# Nanobody side chains at an interface with ASPDH

The target is human aspartate dehydrogenase domain-containing protein (ASPDH).

Target sequence: MADRGPWRVGVVGYGRLGQSLVSRLLAQGPELGLELVFVWNRDPGRMAGSVPPSLQLQNLAALGERRPDLVVEVAHPKIIHESGAQILRHANLLVGSPSALSDQTTERQLLEASQHWDHAVFVARGALWGAEDIRRLDAAGGLRSLRVTMATHPDGFRLEGPLAAAHSPGPCTVLYEGPVRGLCPFAPRNSNTMAAAALAAPSLGFDGVIGVLVADTSLTDMHVVDVELSGPRGPTGRSFAVHTRRENPAEPGAVTGSATVTAFWQSLLACCQLPSRPGIHLC

Starting nanobody, numbered sequentially along the chain: QVQLQESGGGLVQPGSSLRLSCAASGFTFSNQLMNWVRQAPGKGPEWVSHINSGGHDTNYKTSVKGRFSISRDNPSKTLYLQMNSLRPEDSAVYYCATESLAWAFDSRGQGTQVTVSS

Structure prediction before any mutation:
Amino acid sequence: MADRGPWRVGVVGYGRLGQSLVSRLLAQGPELGLELVFVWNRDPGRMAGSVPPSLQLQNLAALGERRPDLVVEVAHPKIIHESGAQILRHANLLVGSPSALSDQTTERQLLEASQHWDHAVFVARGALWGAEDIRRLDAAGGLRSLRVTMATHPDGFRLEGPLAAAHSPGPCTVLYEGPVRGLCPFAPRNSNTMAAAALAAPSLGFDGVIGVLVADTSLTDMHVVDVELSGPRGPTGRSFAVHTRRENPAEPGAVTGSATVTAFWQSLLACCQLPSRPGIHLC
Amino acid sequence: QVQLQESGGGLVQPGSSLRLSCAASGFTFSNQLMNWVRQAPGKGPEWVSHINSGGHDTNYKTSVKGRFSISRDNPSKTLYLQMNSLRPEDSAVYYCATESLAWAFDSRGQGTQVTVSS
């Protein structure tokens, strides 16, 4: 990889995470060799008064005119479904909504565009602690089971389809337990850590990794992620196993916890240091 | 084209065992991760268990782990669910399915009724 002038970064999405990234890019970007070249949001009014007009992109289809090196998606899986391949025509892509990759058509389209245009698909690990260890264990053939449980207050969910009608009769209710692929379409904003786990463990994938979504009314200011994994059974019938629990402070009703915002910034910095090559890479 | 036919259900008392079978045709069974899904009256469908194409990796819903055992026989294109220590809450129509998304909205066959009552 040749070192040249500042990397040109576009941001797609101007919600809480997008606002944080734009602020950090403007404040710290130049000293890190990064230049913000556009911000796009579905509602352009959200950008007025906080994003300089010269950086506001009105039409996402025109992103190529800004000549980005990296486009960071922090909006919604729908952007990846609809525009991901188009973005890859012009730039590397950092996917902030990895639940989009549970859709096999989308995954195929991104891989094809990545290969054709020689641009990387980077995926943020989000709240997934231990992603690199999971990936290494999986690559070594040492991963047989991976289960991710995400618990939050019901107000933090943005559920669709049959999950939108789900009842939460008690203070702690399991809304879903099963393969991650079955959850992502109905919890597109609440399944990103599970999707990251599925991508970290390709031997299991979206069909092999188990996701558990829990509504817990006691979690008024916290998101909890439990990751449980095991390896092959040894001669005694026992397996290597790891259980991690991550408690992530969150504002009441928030979809994204505060530590996830910081982790996403670190993912952005990491993917700027990686070689640009085709394929899907967890950062 | 995909055809799945479940059998082996019945009316049993708590603590009993049943073995469900699923006969598959119309696709390459040996390349396909297979699932058991169940649905009780008035409730949404729920995933029960799955097994990878090679039969080595199995997973279970927490409430059935240790009581149920999923297996497959690729030469005969048959999926099995051994259900031990049955409880009234296991009463449901049981379906086999090729993909996890099918569990929520689609049945691949008529299913097989399991009723556990004293």

All structures and effects described here are model predictions, untested by experiment.

## CDR3 near the target's Pro179

Round 1 mutates the binder's Ser100 to Asn. Swapped into the starting design, it leaves predicted binding about the same. Both side chains rest against the target's Pro179, and Asn adds a hydrogen bond to Tyr176 on that strand. However, the binder's Trp103 loses its contact with Tyr176, so gains and losses may cancel. Ser100 stays.

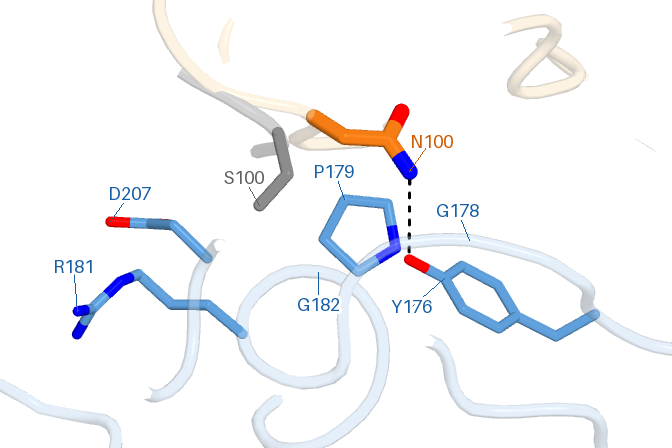
Ser100 to Asn, with the old side chain in gray, the new in orange, and target residues including Tyr176 and Pro179 in blue. Only one of the repeated predictions is pictured each time, with dashes for its possible hydrogen bonds; the discussion ignores those that don't recur across predictions.

In round 2, what happens with Ser100 to Gly is that predicted binding goes up. Glycine only grazes the target's Pro179, and the binder's Trp103 again leaves Tyr176, so the contacts do not explain the gain. Perhaps glycine's backbone freedom lets CDR3 settle more comfortably. Gly100 is carried forward.

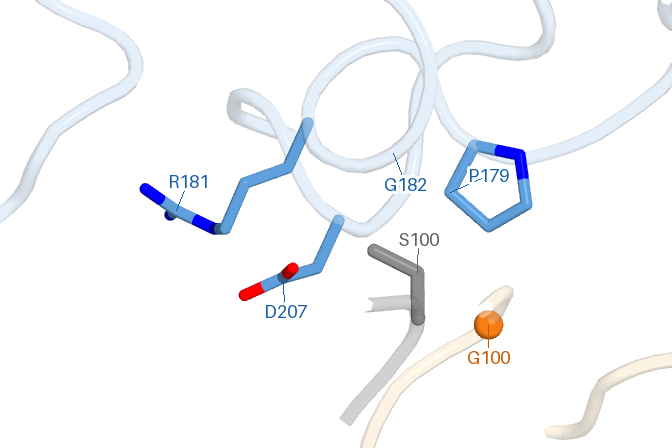
Ser100 to Gly, near the target's Pro179, Arg181, Gly182 and Asp207.

## Position 50 in CDR2 and position 103 in CDR3

Round 3 evaluates His50 to Ser, and the result is modelled as a far looser binder than the best design so far. His50 hydrogen-bonds to the backbone of the target's Asp207 and lies against neighbouring Gly208. With serine, the binder cannot be placed reliably. The side chain may be too short to reach this loop. His50 stays.

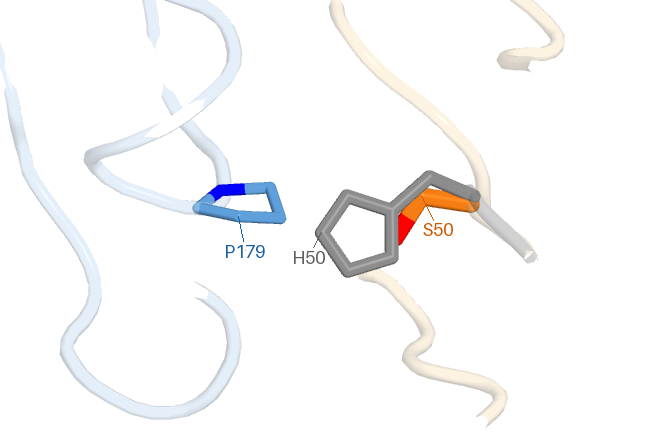
His50 to Ser, with the old binder overlaid on the new pose and the target's Pro179 drawn.

Carrying His50 to Gln in round 4, the nanobody is expected to bind worse than the best design so far. Glutamine keeps the backbone hydrogen bond but leans on the target's Ile210 instead of Gly208. Meanwhile, the target's Asp207 loses contact with the binder's Leu33, gains a hydrogen bond to the Gly100 backbone, and comes close to the binder's Glu99. Repulsion between these two acidic residues is a plausible cost. The mutation is dropped.

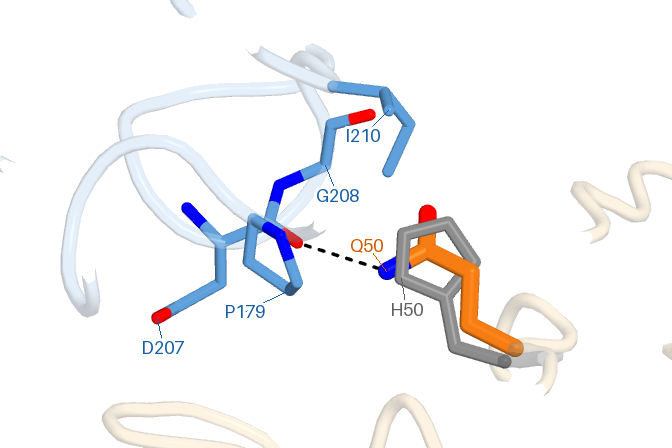
His50 to Gln, beside the target's Asp207, Gly208 and Ile210.

Under Trp103 to Met in round 5, computed affinity goes down. Tryptophan sits against the target's Pro162 and Phe186, both in helices. Methionine reaches these plus Leu163 and Tyr176, although the binder's Leu33 loses its contact with the target's Asp207. Touching more residues need not mean fitting better: a broad, rigid ring probably suits this hydrophobic patch more than a flexible chain does. Trp103 stays.

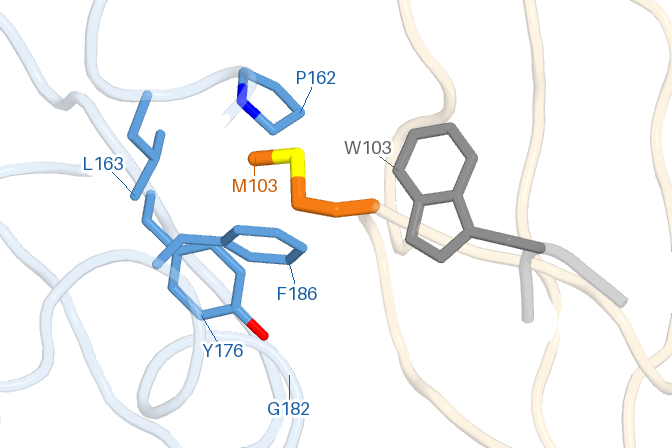
Trp103 to Met, with the old binder overlaid on the new pose, near the target's Pro162, Leu163, Tyr176 and Phe186.

Round 6 tries His50 to Asn, and once it is in the sequence, predicted affinity is higher. Asparagine keeps the hydrogen bond to the target's Asp207 backbone without pressing on Gly208, while the binder's Asn59 loses a hydrogen bond to the target's Ser145. No added contact explains the gain. A reading that fits all four residues at position 50 is that asparagine has the reach serine lacks, with less bulk than histidine or glutamine. Asn50 is kept.

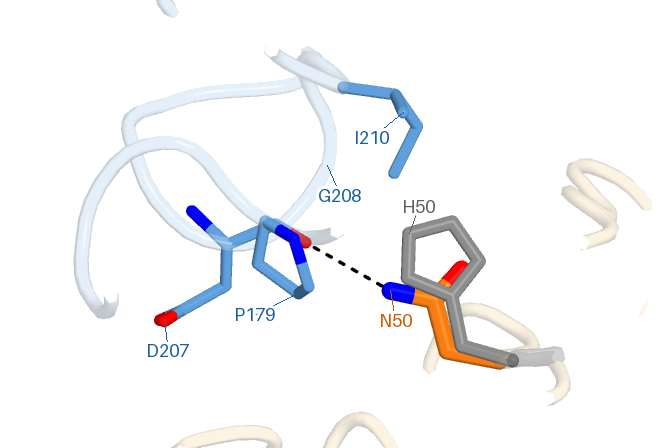
His50 to Asn, beside the target's Pro179, Asp207, Gly208 and Ile210.

## CDR1 and its neighbouring loops

Round 7 mutates Leu33 to Trp in CDR1. Swapped into the best design so far, it slightly boosts predicted binding. Leucine meets only the target's Asp207, whereas tryptophan spreads over Leu204, Asp207 and Gly208. Covering more of this loop probably helps, though the binder's Asp57 stops packing against the target's Arg144, retaining only their salt bridge. Trp33 is carried forward.

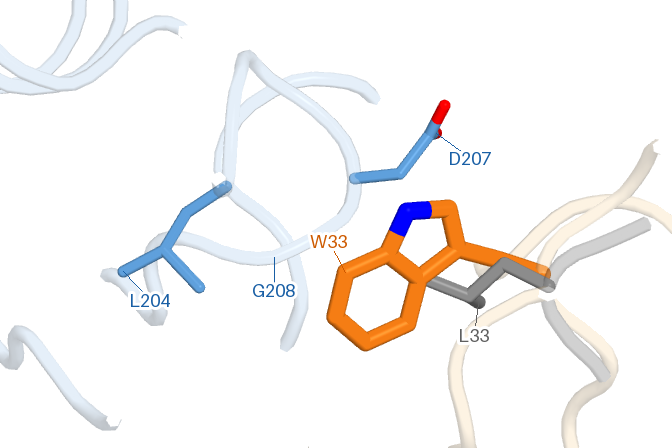
Leu33 to Trp, against the target's Leu204, Asp207 and Gly208.

Round 8 pairs Asn35 to Val in CDR1 with Trp103 to Tyr in CDR3, and modelled binding falls sharply. Beforehand, Asn35 just brushes the target's Pro179, while Trp103 spans Pro162, Leu163, Tyr176 and Phe186. Afterwards, no dependable arrangement of the complex emerges. A smaller, more polar ring may cover the patch poorly, but valine could equally disturb the nanobody itself. Neither is kept.

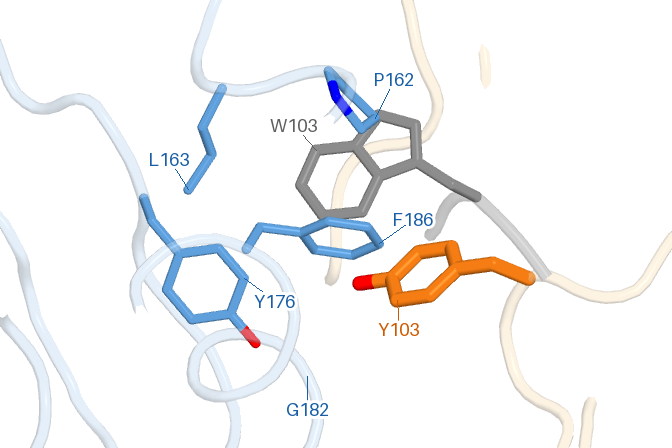
Trp103 to Tyr, near the target's Pro162, Leu163, Tyr176 and Phe186.

Round 9 evaluates Trp33 to Arg, Asp57 to Phe and Ala102 to Ser, one in each CDR, giving a predicted binder far looser than the best design so far. The mutations remove the ring covering the target's Leu204 loop and the charge paired with its Arg144; Ala102 has no lasting contact to lose. The new placement is too uncertain to interpret, and no single mutation can be blamed. All are discarded.

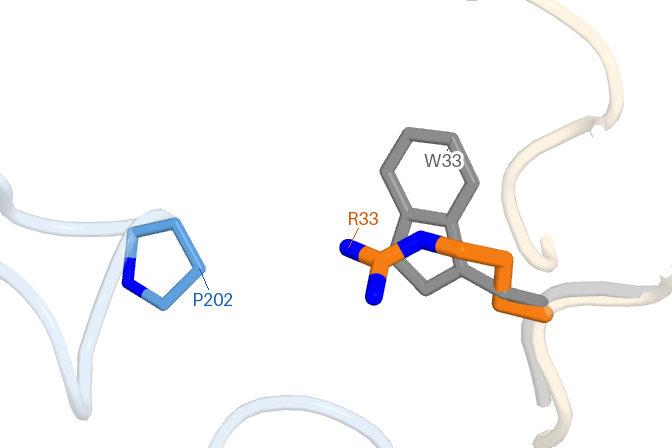
Trp33 to Arg, with the old binder overlaid on the new pose and the target's Pro202 drawn.

Carrying Trp33 to Val, Asn59 to His and Trp103 to Tyr in round 10, the nanobody is expected to bind far worse than the best design so far. Both tryptophans shrink, and CDR2 loses the asparagine that hydrogen-bonds to the target's Gly208 backbone and touches Ile210. No convincing complex results. Tyr103 also appears in round 8, which raises suspicion, but neither round isolates it. The set is dropped.

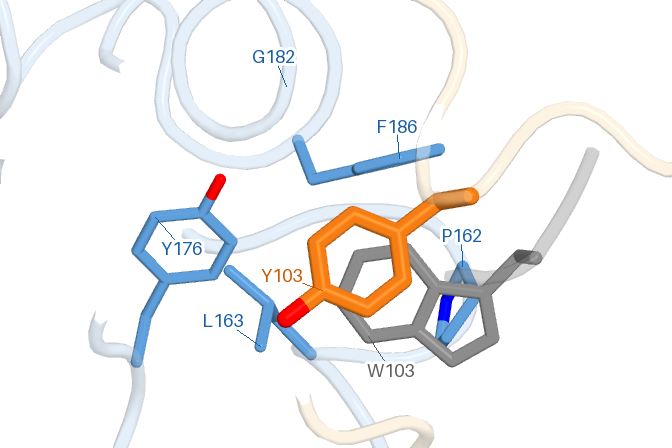
Trp103 to Tyr, with the target's Pro162, Leu163, Tyr176, Gly182 and Phe186.

## CDR2 near the target's Arg144, together with CDR3

Round 11 combines His56 to Asp, Asp57 to Met and Ala102 to Pro, and under these mutations computed affinity goes up. Position 57 trades its salt bridge with the target's Arg144 for packing against Arg144 and Leu204. Asp56 lightly touches that arginine, and Pro102 the target's Tyr176, where their predecessors make no steady contact. Methionine may bury nonpolar surface, aspartate may keep a negative charge near the arginine, and proline may stiffen CDR3. Their contributions cannot be separated, and all three are carried forward.

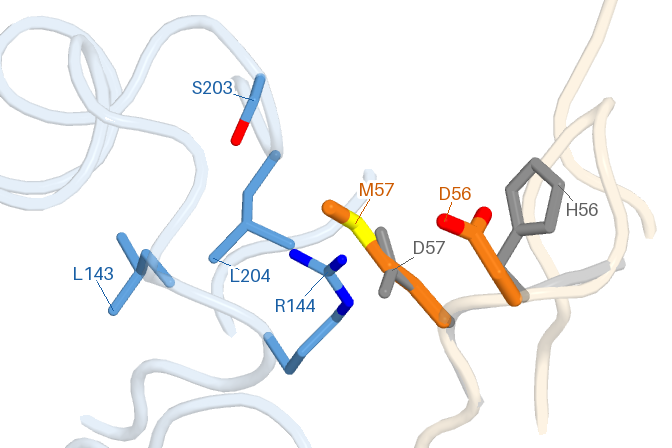
Asp57 to Met and His56 to Asp, near the target's Leu143, Arg144, Ser203 and Leu204.

In round 12, once Asp56 to His and Gly100 to Asp are in the sequence, predicted affinity is much lower. The old contacts are faint: Asp56 with the target's Arg144, and Gly100 with its Tyr176 and Pro179. The variant has no well-defined position on the target. Earlier designs tolerate His56, so added bulk and charge at position 100 seem the likelier problem, though this is not tested alone. Asp56 and Gly100 stay.

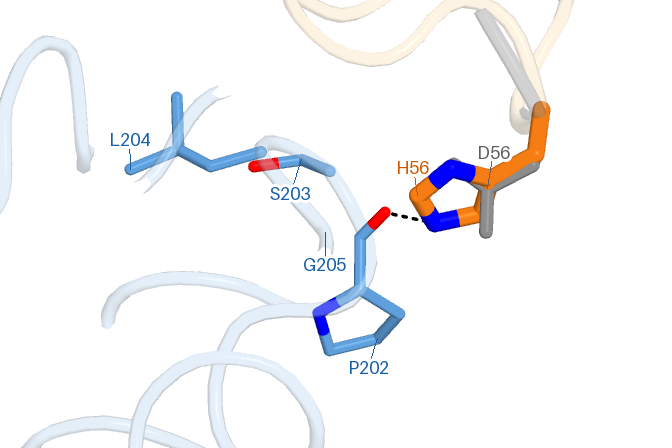
Asp56 to His, with the old binder overlaid on the new pose, beside the target's Pro202 through Gly205.

## Positions 35 and 59, around the target's Asp207 loop

Round 13 swaps Asn35 to Phe into the best design so far, with no appreciable effect on predicted binding. Where asparagine skims the target's Pro179, phenylalanine lies against both Pro179 and Asp207. Packing on the target's Glu177 also passes from the binder's Lys61 to Trp47. There appears to be room for a ring but little reward for it. Asn35 stays.

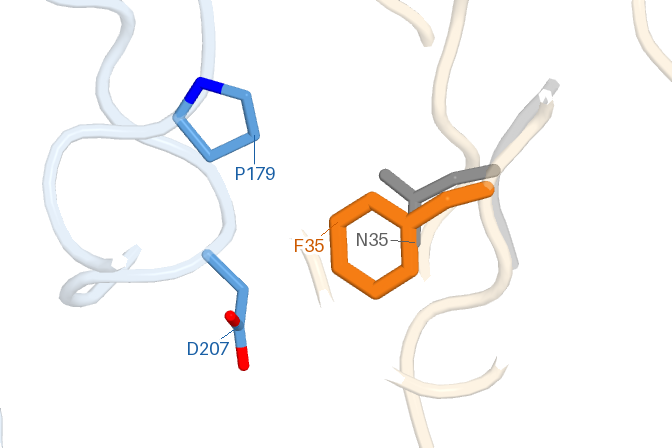
Asn35 to Phe, beside the target's Pro179 and Asp207.

What happens with Asn59 to Phe in round 14 is that modelled binding drops steeply. The nanobody docks differently: instead of meeting the target's Gly208 and Ile210, residue 59 lands on Pro162, Leu163, Tyr176 and Phe186, the patch Trp103 otherwise occupies. The ring may be too large for the original site, and its new contacts do not compensate. The mutation is dropped.

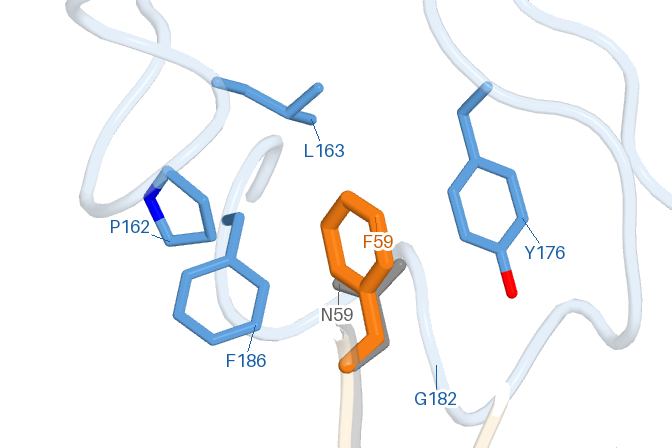
Asn59 to Phe, with the old binder overlaid on the new pose, near the target's Pro162, Leu163, Tyr176 and Phe186.

Round 15 evaluates Asn59 to Ser, and the result is predicted to bind about as tightly as the best design so far. Serine still touches the target's Ile210 but gives up the hydrogen bond to the Gly208 backbone. Elsewhere, the binder's Trp47 gains contact with Glu177, and Trp103 loses Leu163. Taken with round 14, this suggests that small size matters more here than that hydrogen bond. Asn59 stays.

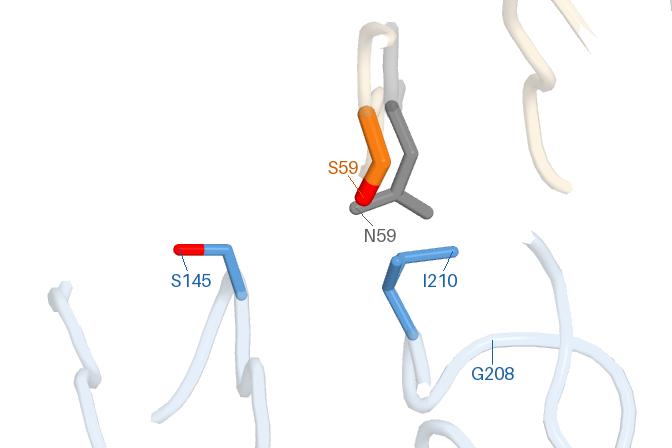
Asn59 to Ser, near the target's Ser145, Gly208 and Ile210.

## The interface as a whole

The best design overall comes from round 11 and differs from the start by Trp33, Asn50, Asp56, Met57, Gly100 and Pro102. It is predicted to bind far better than the start, with a confidently modelled interface.

Final sequence: QVQLQESGGGLVQPGSSLRLSCAASGFTFSNQWMNWVRQAPGKGPEWVSNINSGGDMTNYKTSVKGRFSISRDNPSKTLYLQMNSLRPEDSAVYYCATEGLPWAFDSRGQGTQVTVSS

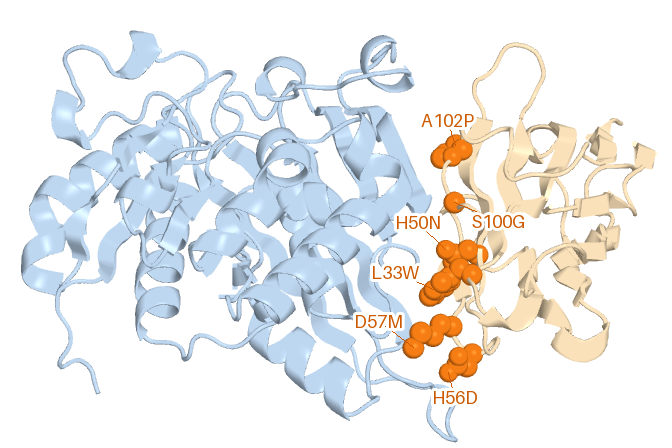
The final complex, with the target in pale blue, the binder in pale orange, and side chains that differ from the start as orange spheres.

The nanobody's framework supplies contacts that no round tests directly. Trp47 rests on the target's Gly178, Pro179 and Ile210, and the Tyr60 backbone hydrogen-bonds to Arg147. Lys61 and Thr62 engage the target's Glu177 through a salt bridge and hydrogen bonds.

Around this base, the predictions favor tryptophan at binder position 103 for the target's hydrophobic patch and, more modestly, at 33 for its Leu204 loop. They favor compact polar side chains at 50, where asparagine reaches the target's Asp207 backbone, and at 59, where asparagine or serine serves. Glycine is preferred at 100, and Asp56, Met57 and Pro102 are favored as a group. The predictions argue against serine or glutamine at 50, phenylalanine at 59 and methionine at 103. Arginine or valine at 33, aspartate at 100 and tyrosine at 103 also deserve caution, although the evidence against them comes only from combined mutations.